A helical surface that mixes nonpolar side chains with charged ones poses a chemical problem: a binder has to cover the former without stripping water from the latter and leaving them unpaired. Here that surface belonged to a YdhG-like domain-containing protein from Alphaproteobacteria, and the binder was a nanobody. All structures and outcomes were computed, and none was tested experimentally.

Target sequence: MGKSQTVEEFLSALSHRRIDDIRALRRILLGVDPGVSERIKWNAPSFCWAGDDRITMRLHPGDRLELILHRGVKTKDASTFRFVDPTGRIEWAAPDRGVVRINDPEADIEELVALAKAWFAATA

Starting nanobody: QVQLQESGGGLVQAGGSLRLSCAASGSITSGFVMGWYRQAPGKQRELVAVITSVFTNYADSVKGRFTISRDNAKNTVYLQMDSLRPEDTAVYYCNAFDLTNLSENYWGQGTQVTVSS

The two are predicted to dock like this:
Amino acid sequence: MGKSQTVEEFLSALSHRRIDDIRALRRILLGVDPGVSERIKWNAPSFCWAGDDRITMRLHPGDRLELILHRGVKTKDASTFRFVDPTGRIEWAAPDRGVVRINDPEADIEELVALAKAWFAATA
Amino acid sequence: QVQLQESGGGLVQAGGSLRLSCAASGSITSGFVMGWYRQAPGKQRELVAVITSVFTNYADSVKGRFTISRDNAKNTVYLQMDSLRPEDTAVYYCNAFDLTNLSENYWGQGTQVTVSS
């Protein structure tokens, strides 16, 4: 059984114009709560809360840097799931799956921290 | 370094109100995301409300009943809790997340809120 690639190993091998922003975003998301962990999922850094992936980066194609907000791999019943977007920036694909475009993680740090705290809490 | 002191907890009848205060020893006017969390016995600590310089956000279970606010002149964050229910019984904690040093989360000692039926 092969060993999964660590986030650091992934980032060290990554050729991406926005690598410094990706590393800043990683630090921000890991710092949100001591219970957050990281792994590689969907060929990108993924941040886990309450035993499953909740926020996963999307890094391709090109210099794309986005966060996918989701409730893990398995589709869950979203008919009663509600999340009030404090930023107004989430592009929703489903009531419990959205996309946030990242321009400058350090300039947006206040919004990103508050959003991540809210999303982890809502999907616990 | 920031030290946080909560106050205003107590015993209250269902349907009643309480106002919690979180006084900070250091400036919290910028550079921090402030929040209230709660922990009931045997449960994990959960987010109740968060306040930034531009917006607030609430757990779904408290929305419409609780209001977070900030008084920058007094370096204090408040949680107004109305229409209290027995399930709101918990220790309530103030939290300050340092935006300039991402490894730093500051927590108060907590204040007990007990809602009798």

Numbering is sequential along each chain rather than by an antibody scheme. Every substitution was made in the binder, on the current lead, beginning with the starting nanobody.

## Mutant 1: Val33→Leu

Val33 in CDR1 rested against target Glu110 and Val113. With Val33→Leu introduced, predicted affinity fell. No reliable binding pose emerged, perhaps because the longer side chain lacked room against the helix.

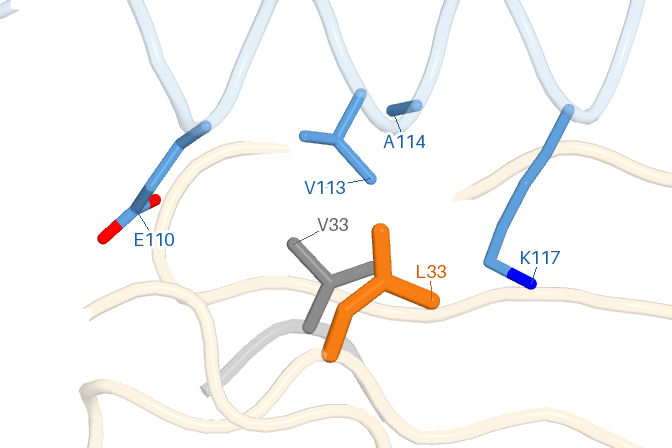
Val33→Leu, with the old side chain gray, the new one orange, and target Glu110, Val113, Ala114 and Lys117 blue. The close-ups each come from a single predicted structure, whose polar contacts are dashed; the text follows the consensus of the predictions, so the two can differ.

## Mutant 2: Phe97→Arg

Phe97 in CDR3 covered target Gly31, Val32, Val113 and Lys117. The predicted effect of Phe97→Arg on affinity was strongly detrimental. The binder could not be placed with confidence. A positive charge probably suited neither this largely nonpolar patch nor the nearby lysine.

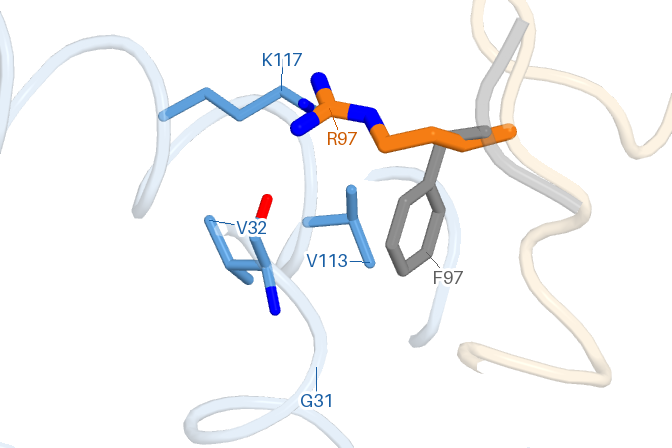
Phe97→Arg, overlaid on the earlier pose, with target Gly31, Val32, Val113 and Lys117.

## Mutant 3: Phe55→Tyr

Phe55 in CDR2 lay against target Pro86, Glu111 and Ala114. Compared with the current lead, Phe55→Tyr was predicted to bind far worse. Its pose was uncertain, but tyrosine adds only a hydroxyl, which may have lacked space or a hydrogen-bond partner.

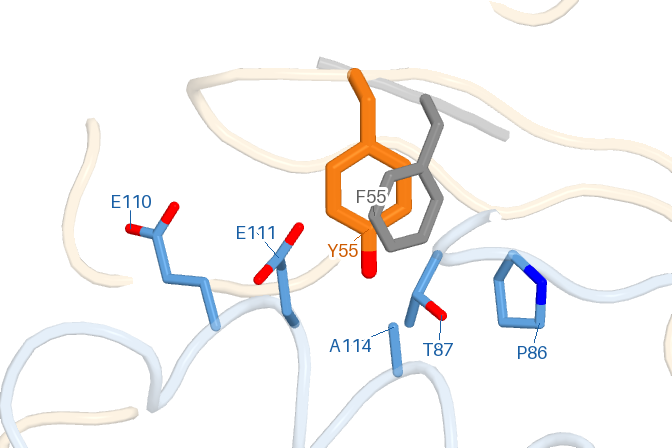
Phe55→Tyr beside target Pro86, Thr87, Glu111 and Ala114.

## Mutant 4: Phe32→Trp and Ser53→Leu

Phe32 in CDR1 grazed target Glu110, while Ser53 in CDR2 held that residue through backbone and side-chain hydrogen bonding. We'd call this pair a heavy loser for predicted binding. No dependable pose was found. Removing the serine hydroxyl is a plausible cause, although the bulkier tryptophan could also have contributed.

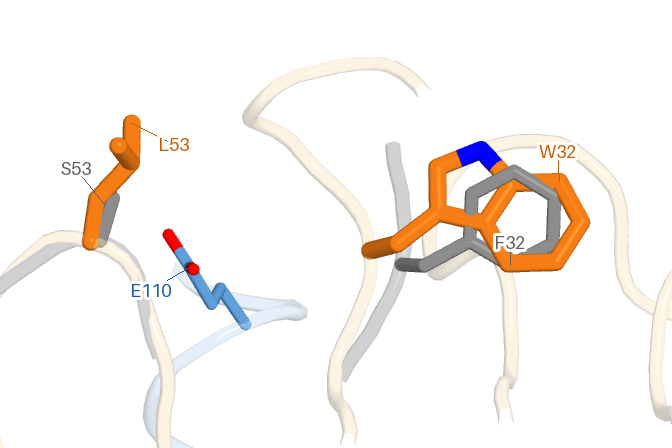
Phe32→Trp and Ser53→Leu, overlaid on the earlier pose, with target Glu110.

## Mutant 5: Asn57→Val

Asn57 in CDR2 touched Pro86 in a target loop. With Asn57→Val, affinity was expected to increase greatly, and this mutant became the current lead. Valine kept the proline contact and reached target Ala118, although binder Leu47 lost contact with target Lys117. A small hydrocarbon side chain probably matched proline and alanine better than an amide, which is costly to dehydrate.

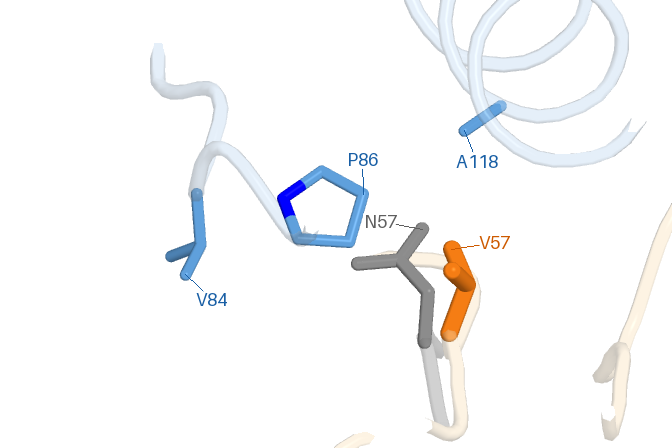
Asn57→Val beside target Val84, Pro86 and Ala118.

## Mutant 6: Thr29→Asp and Phe97→Lys

Thr29 in CDR1 had no persistent target contact, whereas Phe97 still covered target Gly31, Val32, Val113 and Lys117. With both substitutions introduced, predicted affinity fell sharply. The pose was unresolved. The result fitted the idea that position 97 disfavors positive charge, though the aspartate's share was unknown.

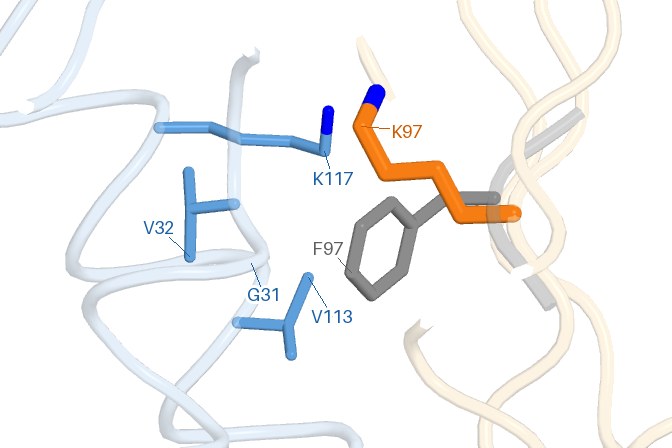
Phe97→Lys, overlaid on the earlier pose, with target Gly31, Val32, Val113 and Lys117.

## Mutant 7: Phe32→Tyr and Phe97→Arg

Binder Phe32 brushed target Glu110, and binder Phe97 occupied the patch around target Val32 and Val113. The pair's computed effect on affinity was strongly detrimental. No convincing complex formed. Arginine had been similarly damaging alone, so it could account for the loss without implicating the tyrosine.

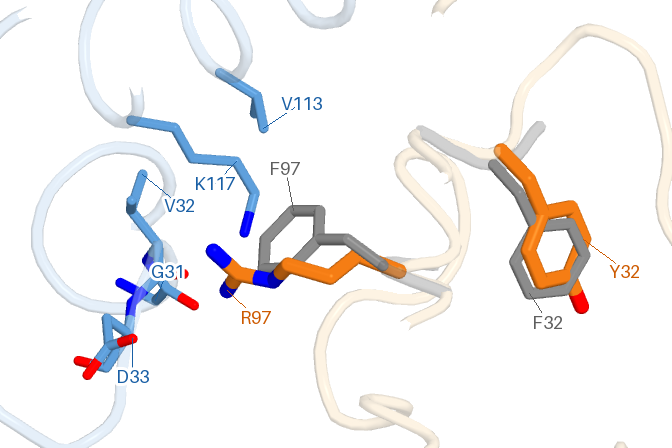
Phe32→Tyr and Phe97→Arg, overlaid on the earlier pose, with target Gly31, Val32, Asp33, Val113 and Lys117.

## Mutant 8: Thr52→His

Thr52 in CDR2 sat against target Glu110. The modelled binding of Thr52→His was judged far worse than that of the current lead. Its placement was unreliable, possibly because the imidazole ring crowded the loop where it gripped the glutamate.

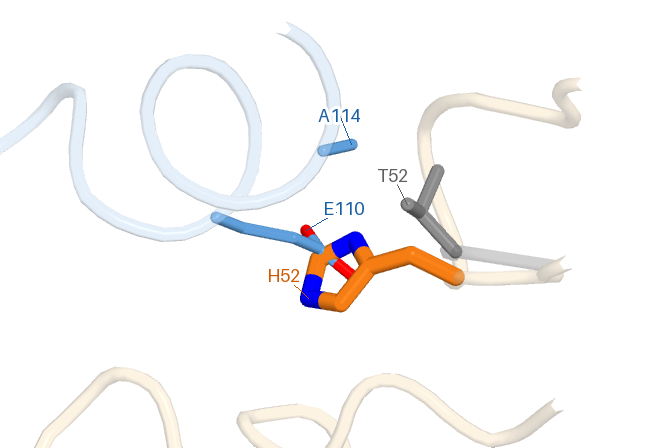
Thr52→His, overlaid on the earlier pose, with target Glu110 and Ala114.

## Mutant 9: Ser30→Asn and Val54→Arg

Neither Ser30 in CDR1 nor Val54 in CDR2 consistently touched the target. We'd call the pair a winner for predicted binding, and both substitutions were carried forward. Asn30 remained unengaged, but Arg54 formed a salt bridge with target Glu111. Binder Val50 also met target Lys117, and binder Asn105 hydrogen-bonded to the backbone of target Gly31. Charge pairing is a reasonable explanation, though neither substitution was tested alone.

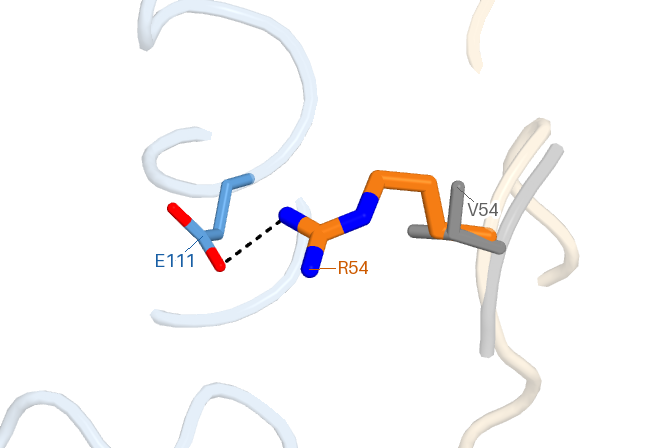
Val54→Arg beside target Glu111.

## Mutant 10: Leu99→Trp

Leu99 in CDR3 nestled against target Ile109, Glu110 and Val113. With Leu99→Trp, affinity was expected to decrease. Tryptophan kept those partners and binder Ser103 reached target Arg27, but binder Leu102 lost target Ile28 and Ile109. The large ring apparently disturbed its neighbor's hydrophobic packing.

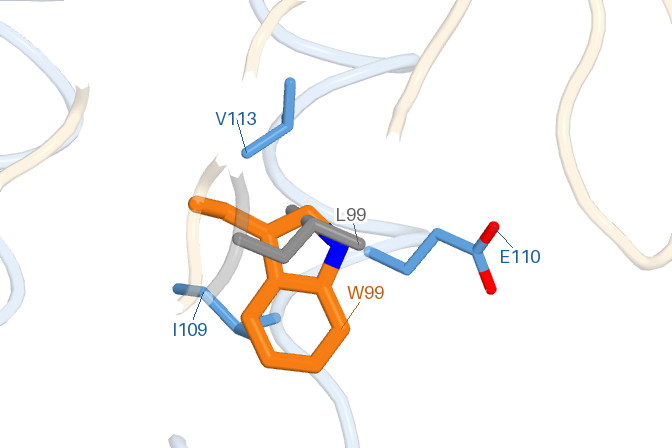
Leu99→Trp beside target Ile109, Glu110 and Val113.

## Mutant 11: Thr52→Val and Asn95→Ser

Binder Thr52 contacted target Glu110, and Asn95 in CDR3 hydrogen-bonded to target Lys117. With both substitutions introduced, predicted affinity fell. Val52 touched target Glu110 and Ala114, while Ser95 had no lasting partner. CDR2 gained some other packing but lost the Ser53 backbone bond to target Glu110, the Arg54 salt bridge and the Phe55 contact with target Pro86. The extra packing probably could not repay these losses, whichever substitution caused them.

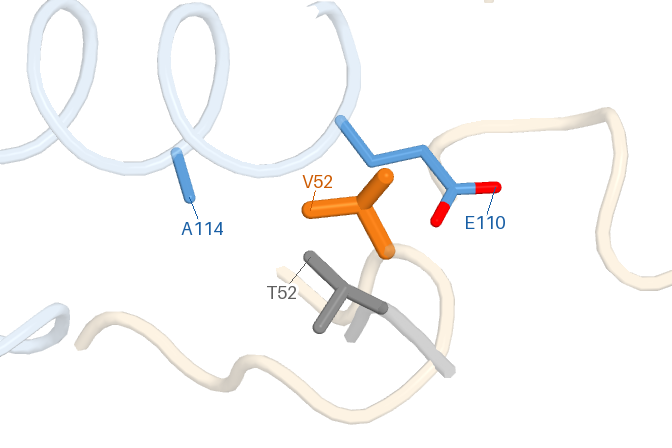
Thr52→Val beside target Glu110 and Ala114.

## Mutant 12: Phe97→Leu

In the current lead, Phe97 lay on target Gly31, Val32 and Val113. The predicted effect of Phe97→Leu on affinity was beneficial, and it was retained. Leucine only skimmed those residues and target Lys117, and binder Asn105 lost its hydrogen bond. However, binder Thr52 and the Arg54 backbone gained hydrogen bonds to target Glu110. A smaller side chain that remained nonpolar may have let CDR2 settle more closely.

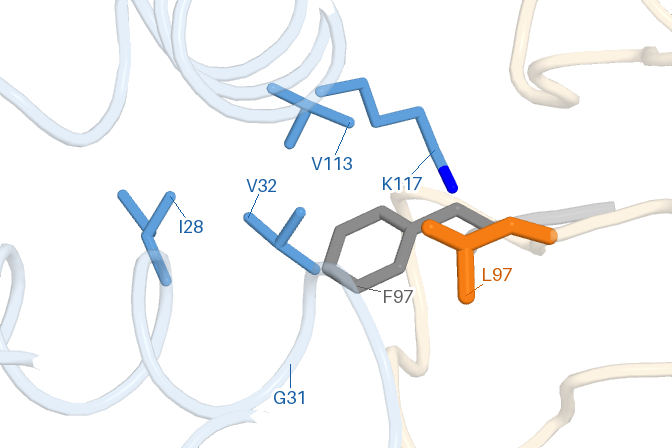
Phe97→Leu beside target Ile28, Gly31, Val32, Val113 and Lys117.

## Mutant 13: Val50→Asp

Val50 in CDR2 leaned on target Lys117. Against the current lead, Val50→Asp was predicted to bind far worse. Aspartate kept the contact and even formed a salt bridge, while binder Val33 lost its contact with that lysine. Dehydrating a carboxylate likely cost more than the ion pair returned.

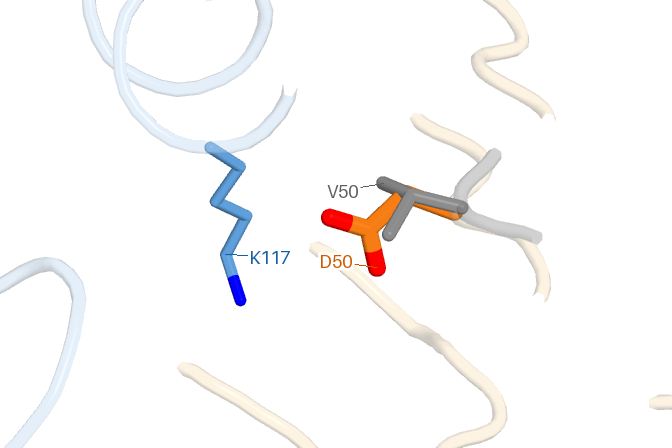
Val50→Asp beside target Lys117.

## Mutant 14: Thr56→Val and Val57→Met

In CDR2, Thr56 grazed target Pro86, and Val57 fitted against target Pro86, Ala114 and Ala118. We'd call this pair a loser for predicted binding. Val56 stayed peripheral, and Met57 added target Leu115 to the existing partners. In the binder framework, however, Arg45 lost a salt bridge to target Asp33, and Leu47 lost its regained contact with target Lys117. The longer methionine may have shifted the binder, though its effect was not isolated.

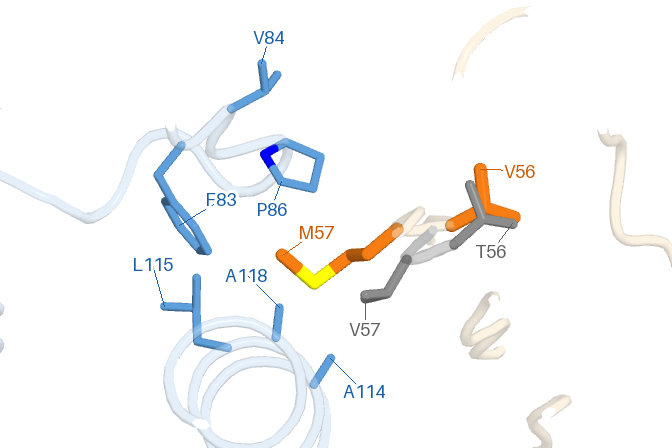
Thr56→Val and Val57→Met beside target Pro86, Ala114, Leu115 and Ala118.

## Mutant 15: Ser53→Arg and Arg54→Asn

Both CDR2 residues hydrogen-bonded to target Glu110, which by now was also the salt-bridge partner of Arg54. With these substitutions, affinity was expected to stay about level, so the current lead was kept. Both backbone bonds survived. The serine's side-chain bond and the salt bridges from binder positions 45 and 54 disappeared, but Asn54 supplied a new hydrogen bond to Glu110. That bond and the preserved backbone grip may have been enough.

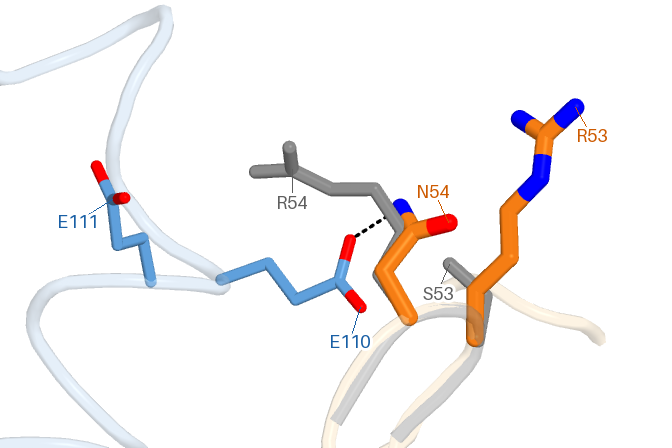
Ser53→Arg and Arg54→Asn beside target Glu110 and Glu111.

## Mutant 16: Leu97→Lys and Ser103→Ala

In CDR3, Leu97 lightly touched target Gly31, Val32, Val113 and Lys117, while Ser103 had no stable contact. With both substitutions introduced, predicted affinity fell steeply. No trustworthy pose remained, as with every mutant carrying a positive charge at 97, although a contribution from the alanine could not be excluded.

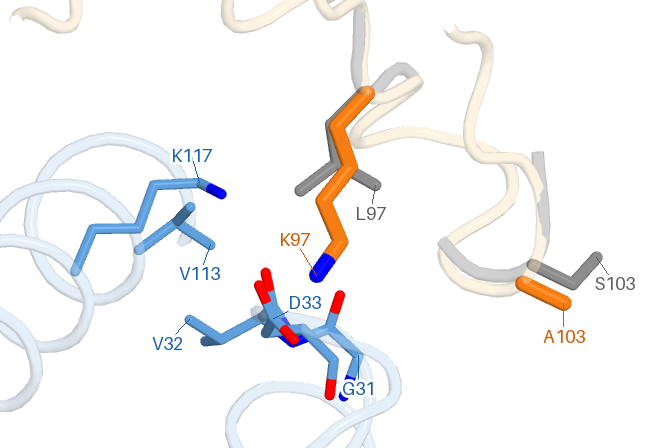
Leu97→Lys and Ser103→Ala, overlaid on the earlier pose, with target Gly31, Val32, Asp33, Val113 and Lys117.

## What the predictions favored

The best design was mutant 12, which carried Ser30→Asn, Val54→Arg, Asn57→Val and Phe97→Leu and was predicted to bind far better than the starting nanobody.

Final sequence: QVQLQESGGGLVQAGGSLRLSCAASGSITNGFVMGWYRQAPGKQRELVAVITSRFTVYADSVKGRFTISRDNAKNTVYLQMDSLRPEDTAVYYCNALDLTNLSENYWGQGTQVTVSS

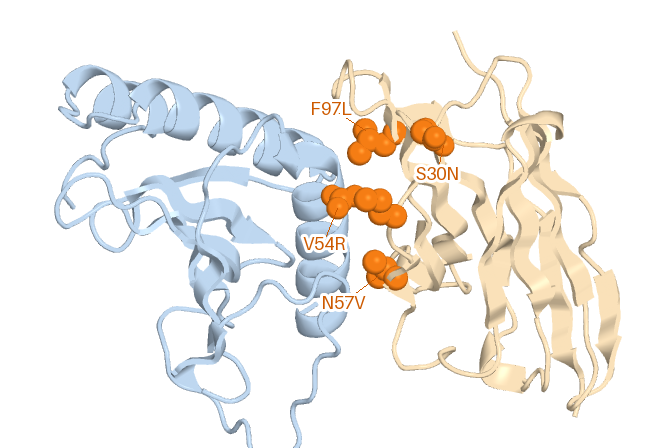
The final complex, with the target pale blue, the binder pale orange and the substituted side chains as orange spheres.

The predictions favored a polar grip on target Glu110 from binder positions 52 to 54: threonine at 52, backbone hydrogen bonds from 53 and 54, and a side chain at 54 able to pair with a carboxylate. Around it they favored closely sized nonpolar residues, with Phe55 and Val57 over target Pro86 and Ala114, Leu99 and Leu102 around target Ile109, and leucine at 97. Target Lys117 was best met by binder Val33, Leu47 and Val50, with a hydrogen bond from Tyr37.

They disfavored positive charge at 97, aspartate at 50, an added hydroxyl at 55 and extra bulk at 33, 52, 99 and possibly 57. A new contact, even a salt bridge, did not by itself mean better predicted binding.